Our target is an acylphosphatase from Negativicutes.

Here is the target's sequence: MADLVRYFGTATGRVQGVGFRMFVQQNALELGITGWVKNMDDGTVTMEVQGTQEAIDRLEEVIRQGNYFIKVQSFGLEVRDVIAMERRFDIRY

And here is the 66-residue minibinder we start from: EQSIEQSIKFMLADFPQEIKQAKNPEEAVEIAKEYIENFKEYGISEEELEAFKRAVLKELIKHLSQ

Here is the predicted structure of the unmutated complex.
Amino acid sequence: MADLVRYFGTATGRVQGVGFRMFVQQNALELGITGWVKNMDDGTVTMEVQGTQEAIDRLEEVIRQGNYFIKVQSFGLEVRDVIAMERRFDIRY
Amino acid sequence: EQSIEQSIKFMLADFPQEIKQAKNPEEAVEIAKEYIENFKEYGISEEELEAFKRAVLKELIKHLSQ
Repeated sequence: MADLVRYFGTATGRVQGVGFRMFVQQNALELGITGWVKNMDDGTVTMEVQGTQEAIDRLEEVIRQGNYFIKVQSFGLEVRDVIAMERRFDIRY
Repeated sequence: EQSIEQSIKFMLADFPQEIKQAKNPEEAVEIAKEYIENFKEYGISEEELEAFKRAVLKELIKHLSQ
């Protein structure tokens, strides 16, 4: 019944070494979003997020807001095919 | 309030996991320096900075002692 969508996301700004991956994971889990998040060697953070459009819109809002140390300069989402039976949100290294 | 405390919690949860991926002790030290430098922000008290430094250095020393 739930209509799932999936996106690949890229965050730039002050997003590494500031707890951003844990921030994303915690918020994703609270919203019922599955996927992963990873620090990239170029200083960006990438992710894949799967859930309802409403949950992903909320996650994007939270990401763009950041927190005291997390300062997102840009955040972009690109549609991806849904993955069946995904139940986790993992931090990748 | 809870926002800055939660932000600190996220940094201190992420830091130990990141240094586990360090290829050598020098990289782990550079990661620790990065976290401490990122923690420095307008409005952070000297007491908060010192407490954060101690937490980061404790984890770094634990890692390097393995």

Every structure and every effect on binding we discuss comes from computation, and none has been measured.

## Round 1: F39A

We begin with F39A, and the modelled interaction gets weaker. The binder's Phe39, in helix 2, rests against Phe69 in a target loop, which alanine can hardly reach. The binder's Tyr42 picks up contact with that ring, but this apparently cannot replace the lost hydrophobic surface. The starting design remains the current lead.

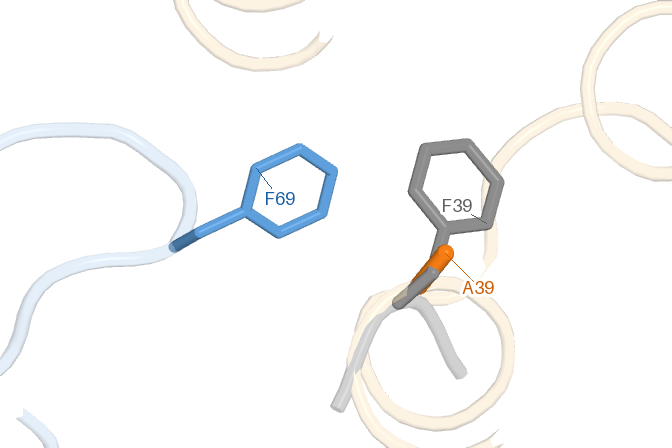
F39A beside target Phe69, with the old side chain gray, the new one orange and target residues blue, as in all the close-ups. Each close-up shows one of several predicted models, with close polar atoms joined by dashes; the discussion ignores those that don't recur across predictions.

## Round 2: Q21E and N38D

With Q21E and N38D together, we expect a much weaker binder, and leave both behind. The variant cannot be placed reliably on the target. In the current lead, Gln21 lies against target Tyr93, while Asn38 hydrogen-bonds to the backbone of target Gln16 and Gly17. Aspartate lacks asparagine's hydrogen-bond donor and brings a charge close to that backbone. That is a plausible cause, though we cannot separate the two substitutions.

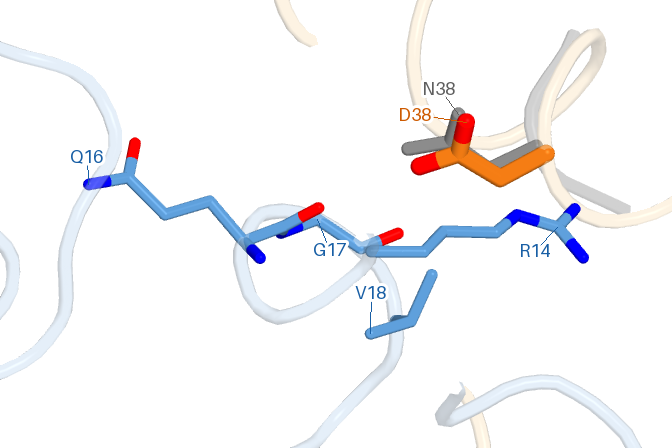
N38D laid onto the earlier design's pose, near target Arg14, Gln16, Gly17 and Val18.

## Round 3: E34R and F39W

Next come E34R and F39W, both in helix 2, and the modelled interaction gets far weaker. Again there is no trustworthy pose. The binder's Glu34 only grazed target Gln16 and Gly17, and its Phe39 met target Phe69. Tryptophan may be too bulky here, or arginine may be unwelcome near the target's own Arg14. We keep neither.

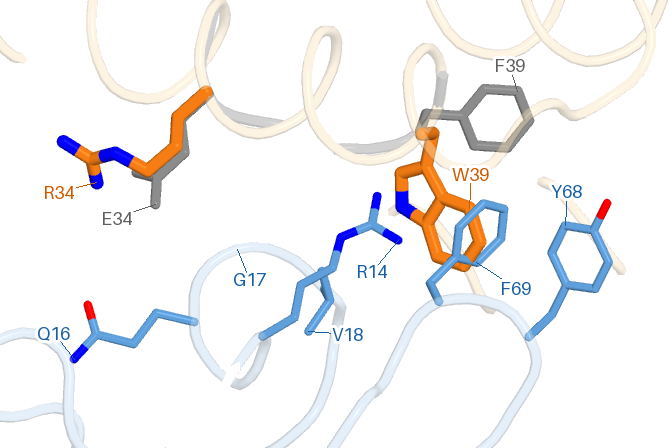
F39W and E34R laid onto the earlier design's pose, with target Arg14, Gln16, Gly17, Val18, Tyr68 and Phe69.

## Round 4: D14W

D14W gives what is expected to be a weaker binder, so it is dropped. Asp14, in the binder's helix 1, forms a salt bridge with target Arg21. Tryptophan gives that up, keeps touching target Gly19 and Met22, and reaches Phe23. The pose shifts, and the binder's Phe10 loses contact with that same Gly19 and Met22. Charge seems to serve this position better than bulk.

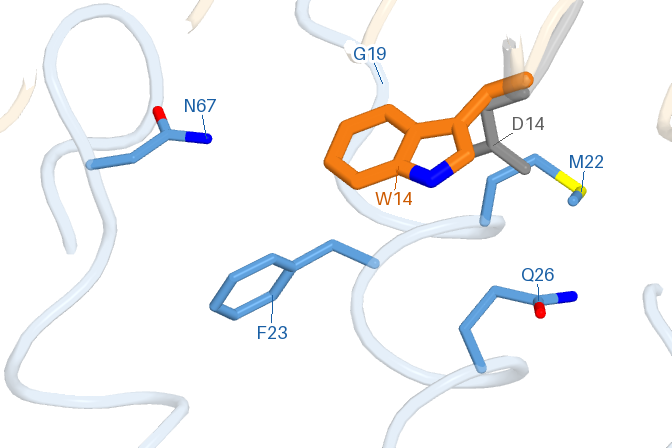
D14W with the old binder laid onto the new pose, showing target Gly19, Met22, Phe23, Gln26 and Asn67.

## Round 5: A13W

Now A13W, which leaves the modelled interaction essentially unchanged. The binder's Ala13 touches target Met22, and the much larger tryptophan finds no further partner. There seems to be room here but little to gain, and alanine stays.

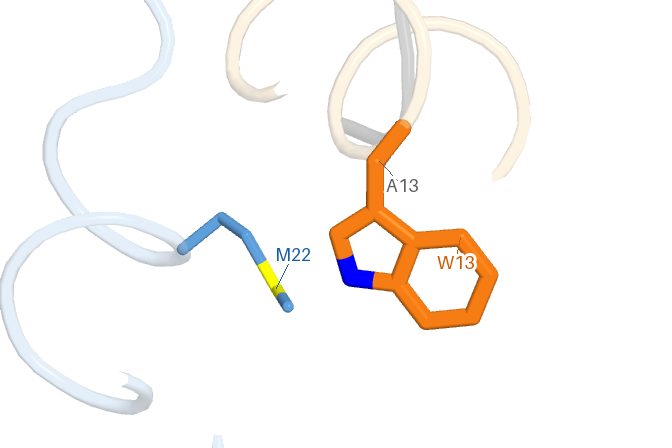
A13W next to target Met22.

## Round 6: F10Y and Q17D

The pair F10Y and Q17D makes the modelled interaction stronger. Like the phenylalanine before it, the binder's Tyr10 lies across target Gly19, Met22, Phe23 and Gln26. Its Asp17 keeps glutamine's contact with target Tyr93 and adds a hydrogen bond to it. That bond could explain the gain, but neither substitution is tested alone. Both go into the current lead.

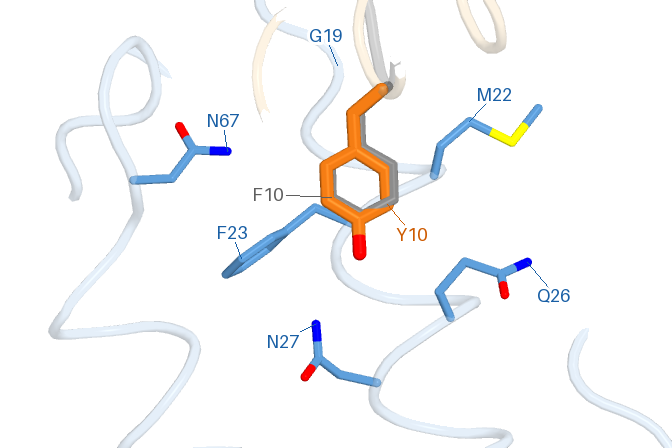
F10Y among target Gly19, Met22, Phe23, Gln26, Asn27 and Asn67.

## Round 7: D14E

With D14E, we expect a stronger binder, and it becomes the current lead. The binder's Glu14 keeps the salt bridge to target Arg21 and now also hydrogen-bonds to the backbone of target Gly19, Phe20 and Arg21.

Why should one extra carbon matter? This is where a target helix begins, and the backbone NH groups at the start of a helix make good partners for a carboxylate. The longer side chain seems to bring the charge within their reach. The gain comes even though the binder's Asp17 loses its hold on target Tyr93.

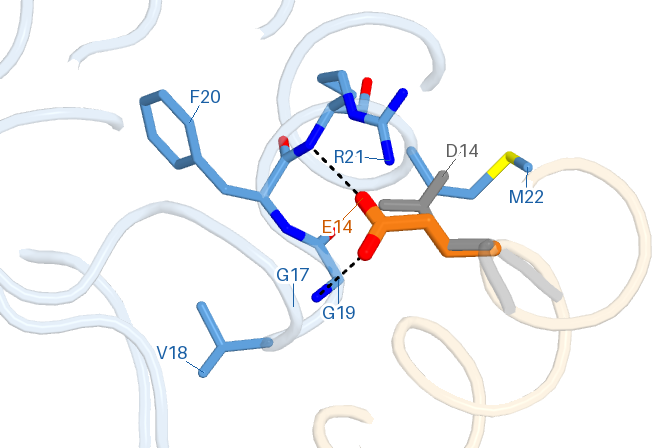
D14E beside the target stretch from Gly17 to Met22.

## Round 8: Q21H

Q21H makes no real difference to the modelled interaction. Histidine sits against target Tyr93 just as the binder's Gln21 did. The binder's Asp17 regains its hydrogen bond to that tyrosine with no evident benefit, and we keep glutamine.

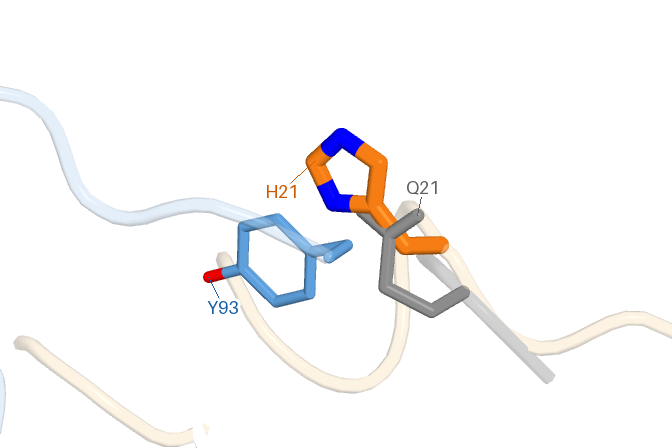
Q21H next to target Tyr93.

## Round 9: Y10K and A13K

Take Y10K with A13K, and the predicted result is a far weaker binder. No dependable pose emerges, and both are discarded. The binder's Tyr10 and Ala13 both touched target Met22, with the tyrosine also covering Gly19, Phe23 and Gln26. Two lysines probably suit this largely nonpolar patch poorly, especially with target Arg21 nearby, though we cannot say which costs more.

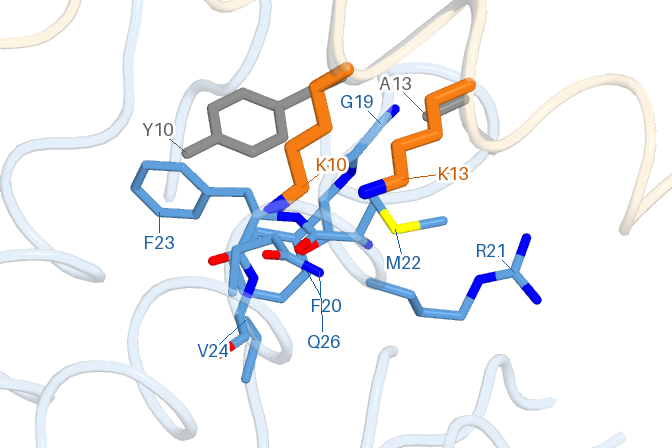
Y10K and A13K laid onto the earlier design's pose, facing target Gly19 through Val24 and Gln26.

## Round 10: Y42A and K53R

When Y42A and K53R go in together, the modelled interaction gets stronger. The binder's Tyr42, in helix 2, made a hydrogen bond through its backbone to target Tyr68, whereas Ala42 settles against target Phe69. Target Tyr68 loses contact with the binder's Glu41 and Ile44 and now rests against its Ser7.

Position 53, in the binder's helix 3, has no lasting contact with the target as either lysine or arginine. Perhaps the small alanine lets the target loop fit better, but the credit belongs to the pair, and both join the current lead.

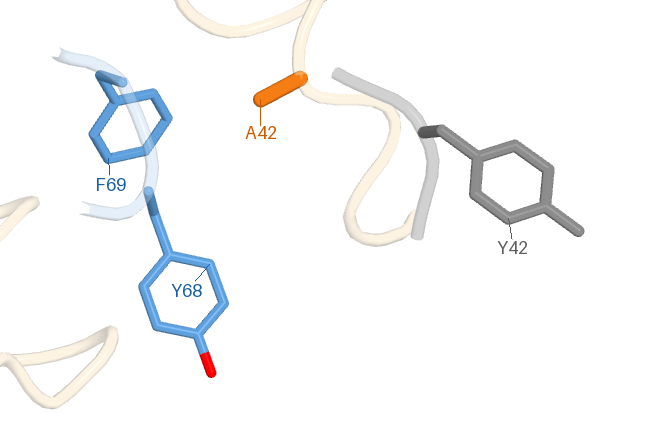
Y42A with the old binder laid onto the new pose, beside target Tyr68 and Phe69.

## Round 11: I4V and Y10E

I4V plus Y10E is expected to be a weaker binder, and we pass it over. The binder's Val4 still meets target Tyr68, as isoleucine did. Its Glu10 keeps target Met22 and Phe23 and hydrogen-bonds to Asn67, but no longer covers Gly19 or Gln26. Losing the broad ring is the likelier cause, although the shorter valine may contribute.

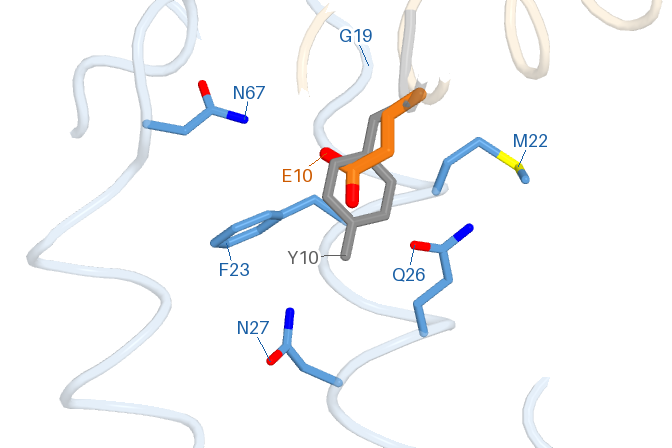
Y10E with target Gly19, Met22, Phe23, Gln26, Asn27 and Asn67.

## Round 12: E41P

After E41P, the modelled interaction is much weaker, so glutamate stays. The binder's Glu41 formed a salt bridge with target Arg14. Proline touches target Phe69 instead, while the binder's Ala42 and Ile44 both lose that ring. Proline cannot donate a backbone hydrogen bond, so it may distort the end of helix 2 as well as removing a polar contact.

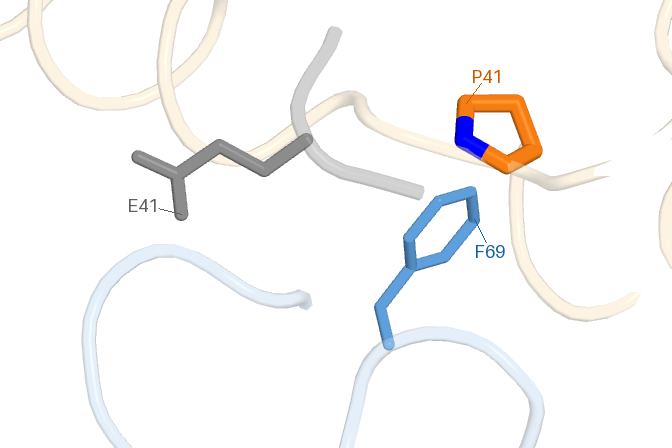
E41P with the old binder laid onto the new pose, near target Phe69.

## Round 13: S7G and Q21H

Predicted binding holds steady with S7G and Q21H. The binder's Ser7 hydrogen-bonds to target Asn67 and nestles against Tyr68 and Phe69, and glycine gives up most of that. New hydrogen bonds to target Tyr68, from the binder's Ser3 and Ala42, may compensate. His21 keeps the contact with target Tyr93. Neither substitution is adopted.

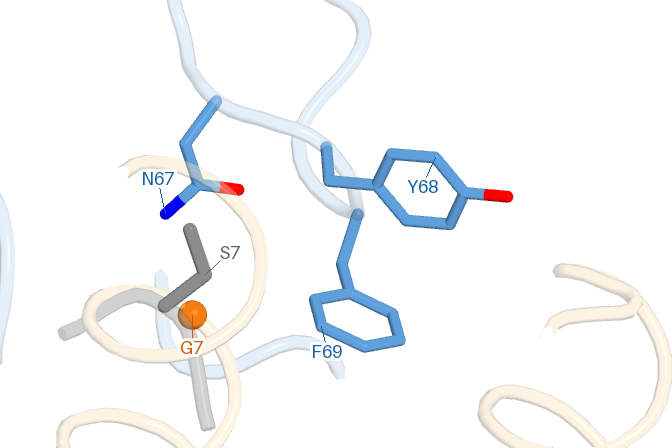
S7G beside target Asn67, Tyr68 and Phe69.

## Round 14: Q21H

We return to Q21H alone, now on the current lead from round 10, and the modelled interaction is about the same. Either side chain leans on target Tyr93, so the ring appears to offer nothing extra. The binder keeps Gln21.

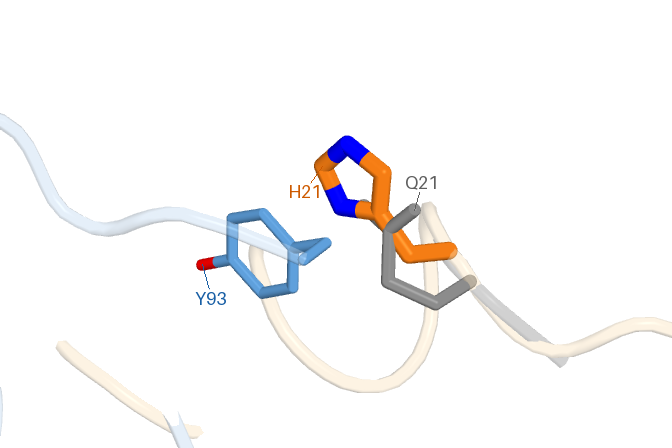
Q21H alongside target Tyr93.

## Round 15: E41Q

E41Q is expected to bind about as well as the current lead, which stays in place. The binder's Gln41 replaces the salt bridge to target Arg14 with a hydrogen bond. So the charge itself looks dispensable, and proline's large cost probably came from disturbing the helix or losing the polar contact altogether.

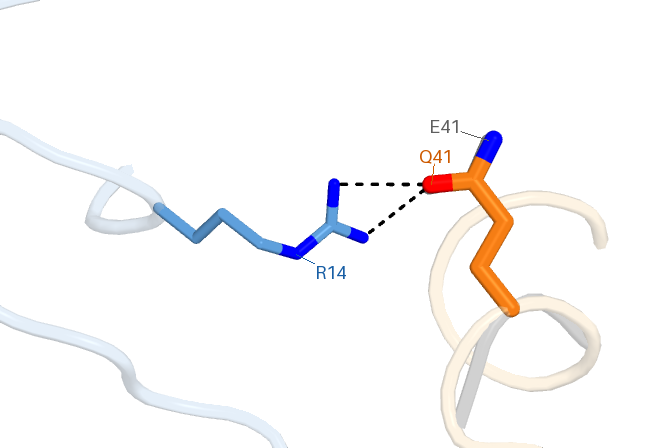
E41Q facing target Arg14.

## Round 16: K33R

With K33R, the modelled interaction neither gains nor loses appreciably. Neither side chain at this spot in the binder's helix 2 makes sustained contact with the target, and we keep lysine.

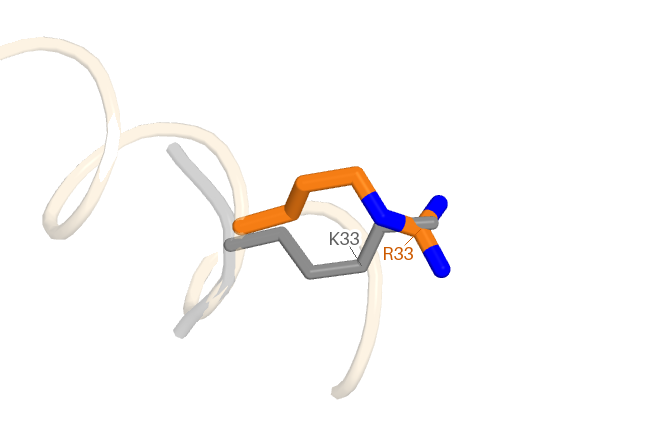
K33R, with no target residue close enough to be drawn.

## Round 17: Y10F and D17Q

Y10F and D17Q undo round 6, and predicted binding stays level. The binder's Phe10 covers the same target residues as tyrosine, suggesting that the ring matters more than the hydroxyl. Its Asp17 was only brushing target Tyr93, and Gln17 meets target Met22 instead. The pair's earlier advantage seems to depend on its surroundings, which have since changed. The current lead retains Tyr10 and Asp17.

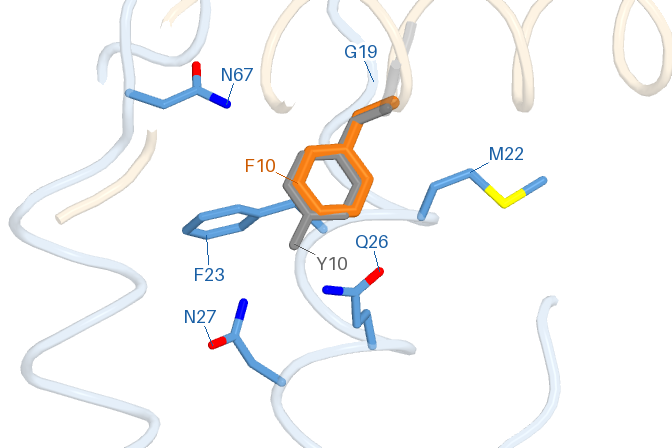
Y10F among target Gly19, Met22, Phe23, Gln26, Asn27 and Asn67.

## Round 18: E18A and Q21H

Combining E18A with Q21H leaves the modelled interaction much as it was. Alanine removes the salt bridge from the binder's Glu18 to target Arg21, while His21 stays against target Tyr93. The binder's Glu14 still pairs with the arginine and adds a hydrogen bond to the backbone of target Met22, which may cushion the loss. We carry neither forward.

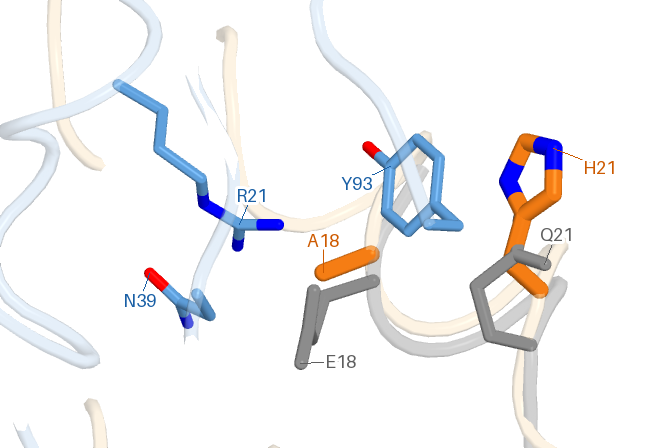
E18A and Q21H near target Arg21, Asn39 and Tyr93.

## Round 19: S3Y and P16A

For S3Y with P16A, we expect a binder of similar strength. The binder's Ser3 scarcely reached target Tyr68, whereas tyrosine lies against Asn67 and Tyr68 and hydrogen-bonds to their backbone. Binder position 16 stays clear of the target either way. The contacts don't explain why these additions bring no gain, and the current lead stands.

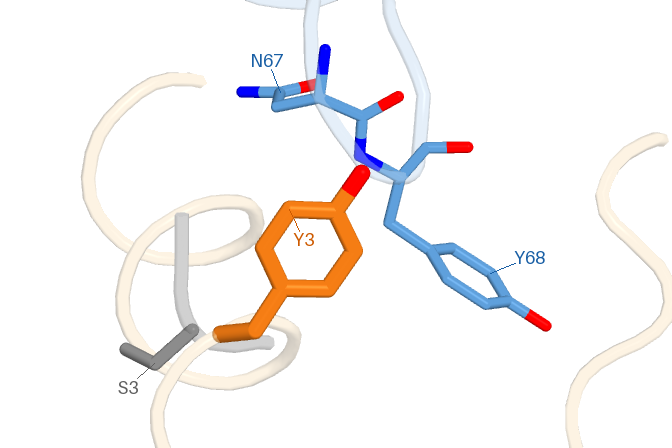
S3Y beside target Asn67 and Tyr68.

## The resulting design

The best design overall comes from round 10 and carries F10Y, D14E, Q17D, Y42A and K53R. Its interface is confidently predicted, and it is expected to be a far stronger binder than the starting design.

Here is its sequence: EQSIEQSIKYMLAEFPDEIKQAKNPEEAVEIAKEYIENFKEAGISEEELEAFRRAVLKELIKHLSQ

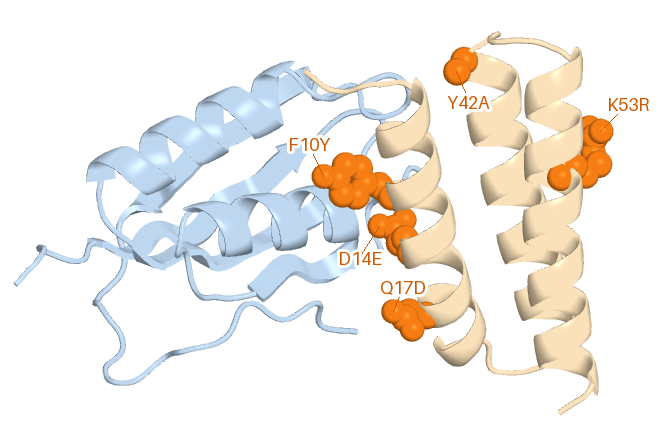
The whole final complex, with the target pale blue, the binder pale orange and side chains that differ from the start as orange spheres.

## What this target wants

So what do the predictions favor? On the binder's helix 1, they favor glutamate at position 14, long enough to reach both target Arg21 and the backbone at the start of its helix. At position 10 they favor an aromatic ring, tyrosine or phenylalanine, over target Met22 and Phe23.

Around target Tyr68 and Phe69, they favor a hydrophobic surface, supplied by the binder's Ile4, Ile8, Met11, Phe39 and Ile44. A small residue suits position 42, though alanine was only tested alongside K53R. Toward the target loop from Arg14 to Val18, they support keeping the binder's Asn38 and a hydrogen-bonding side chain, glutamate or glutamine, at 41. Binder positions 3, 7, 16, 17, 18, 21 and 33 tolerate the changes tried, and 13 accepts tryptophan.

The predictions argue against tryptophan at binder position 14, alanine at 39 and proline at 41. From paired substitutions, and so less certainly, they also discourage charged residues at 10, lysine at 13, aspartate at 38 and tryptophan at 39.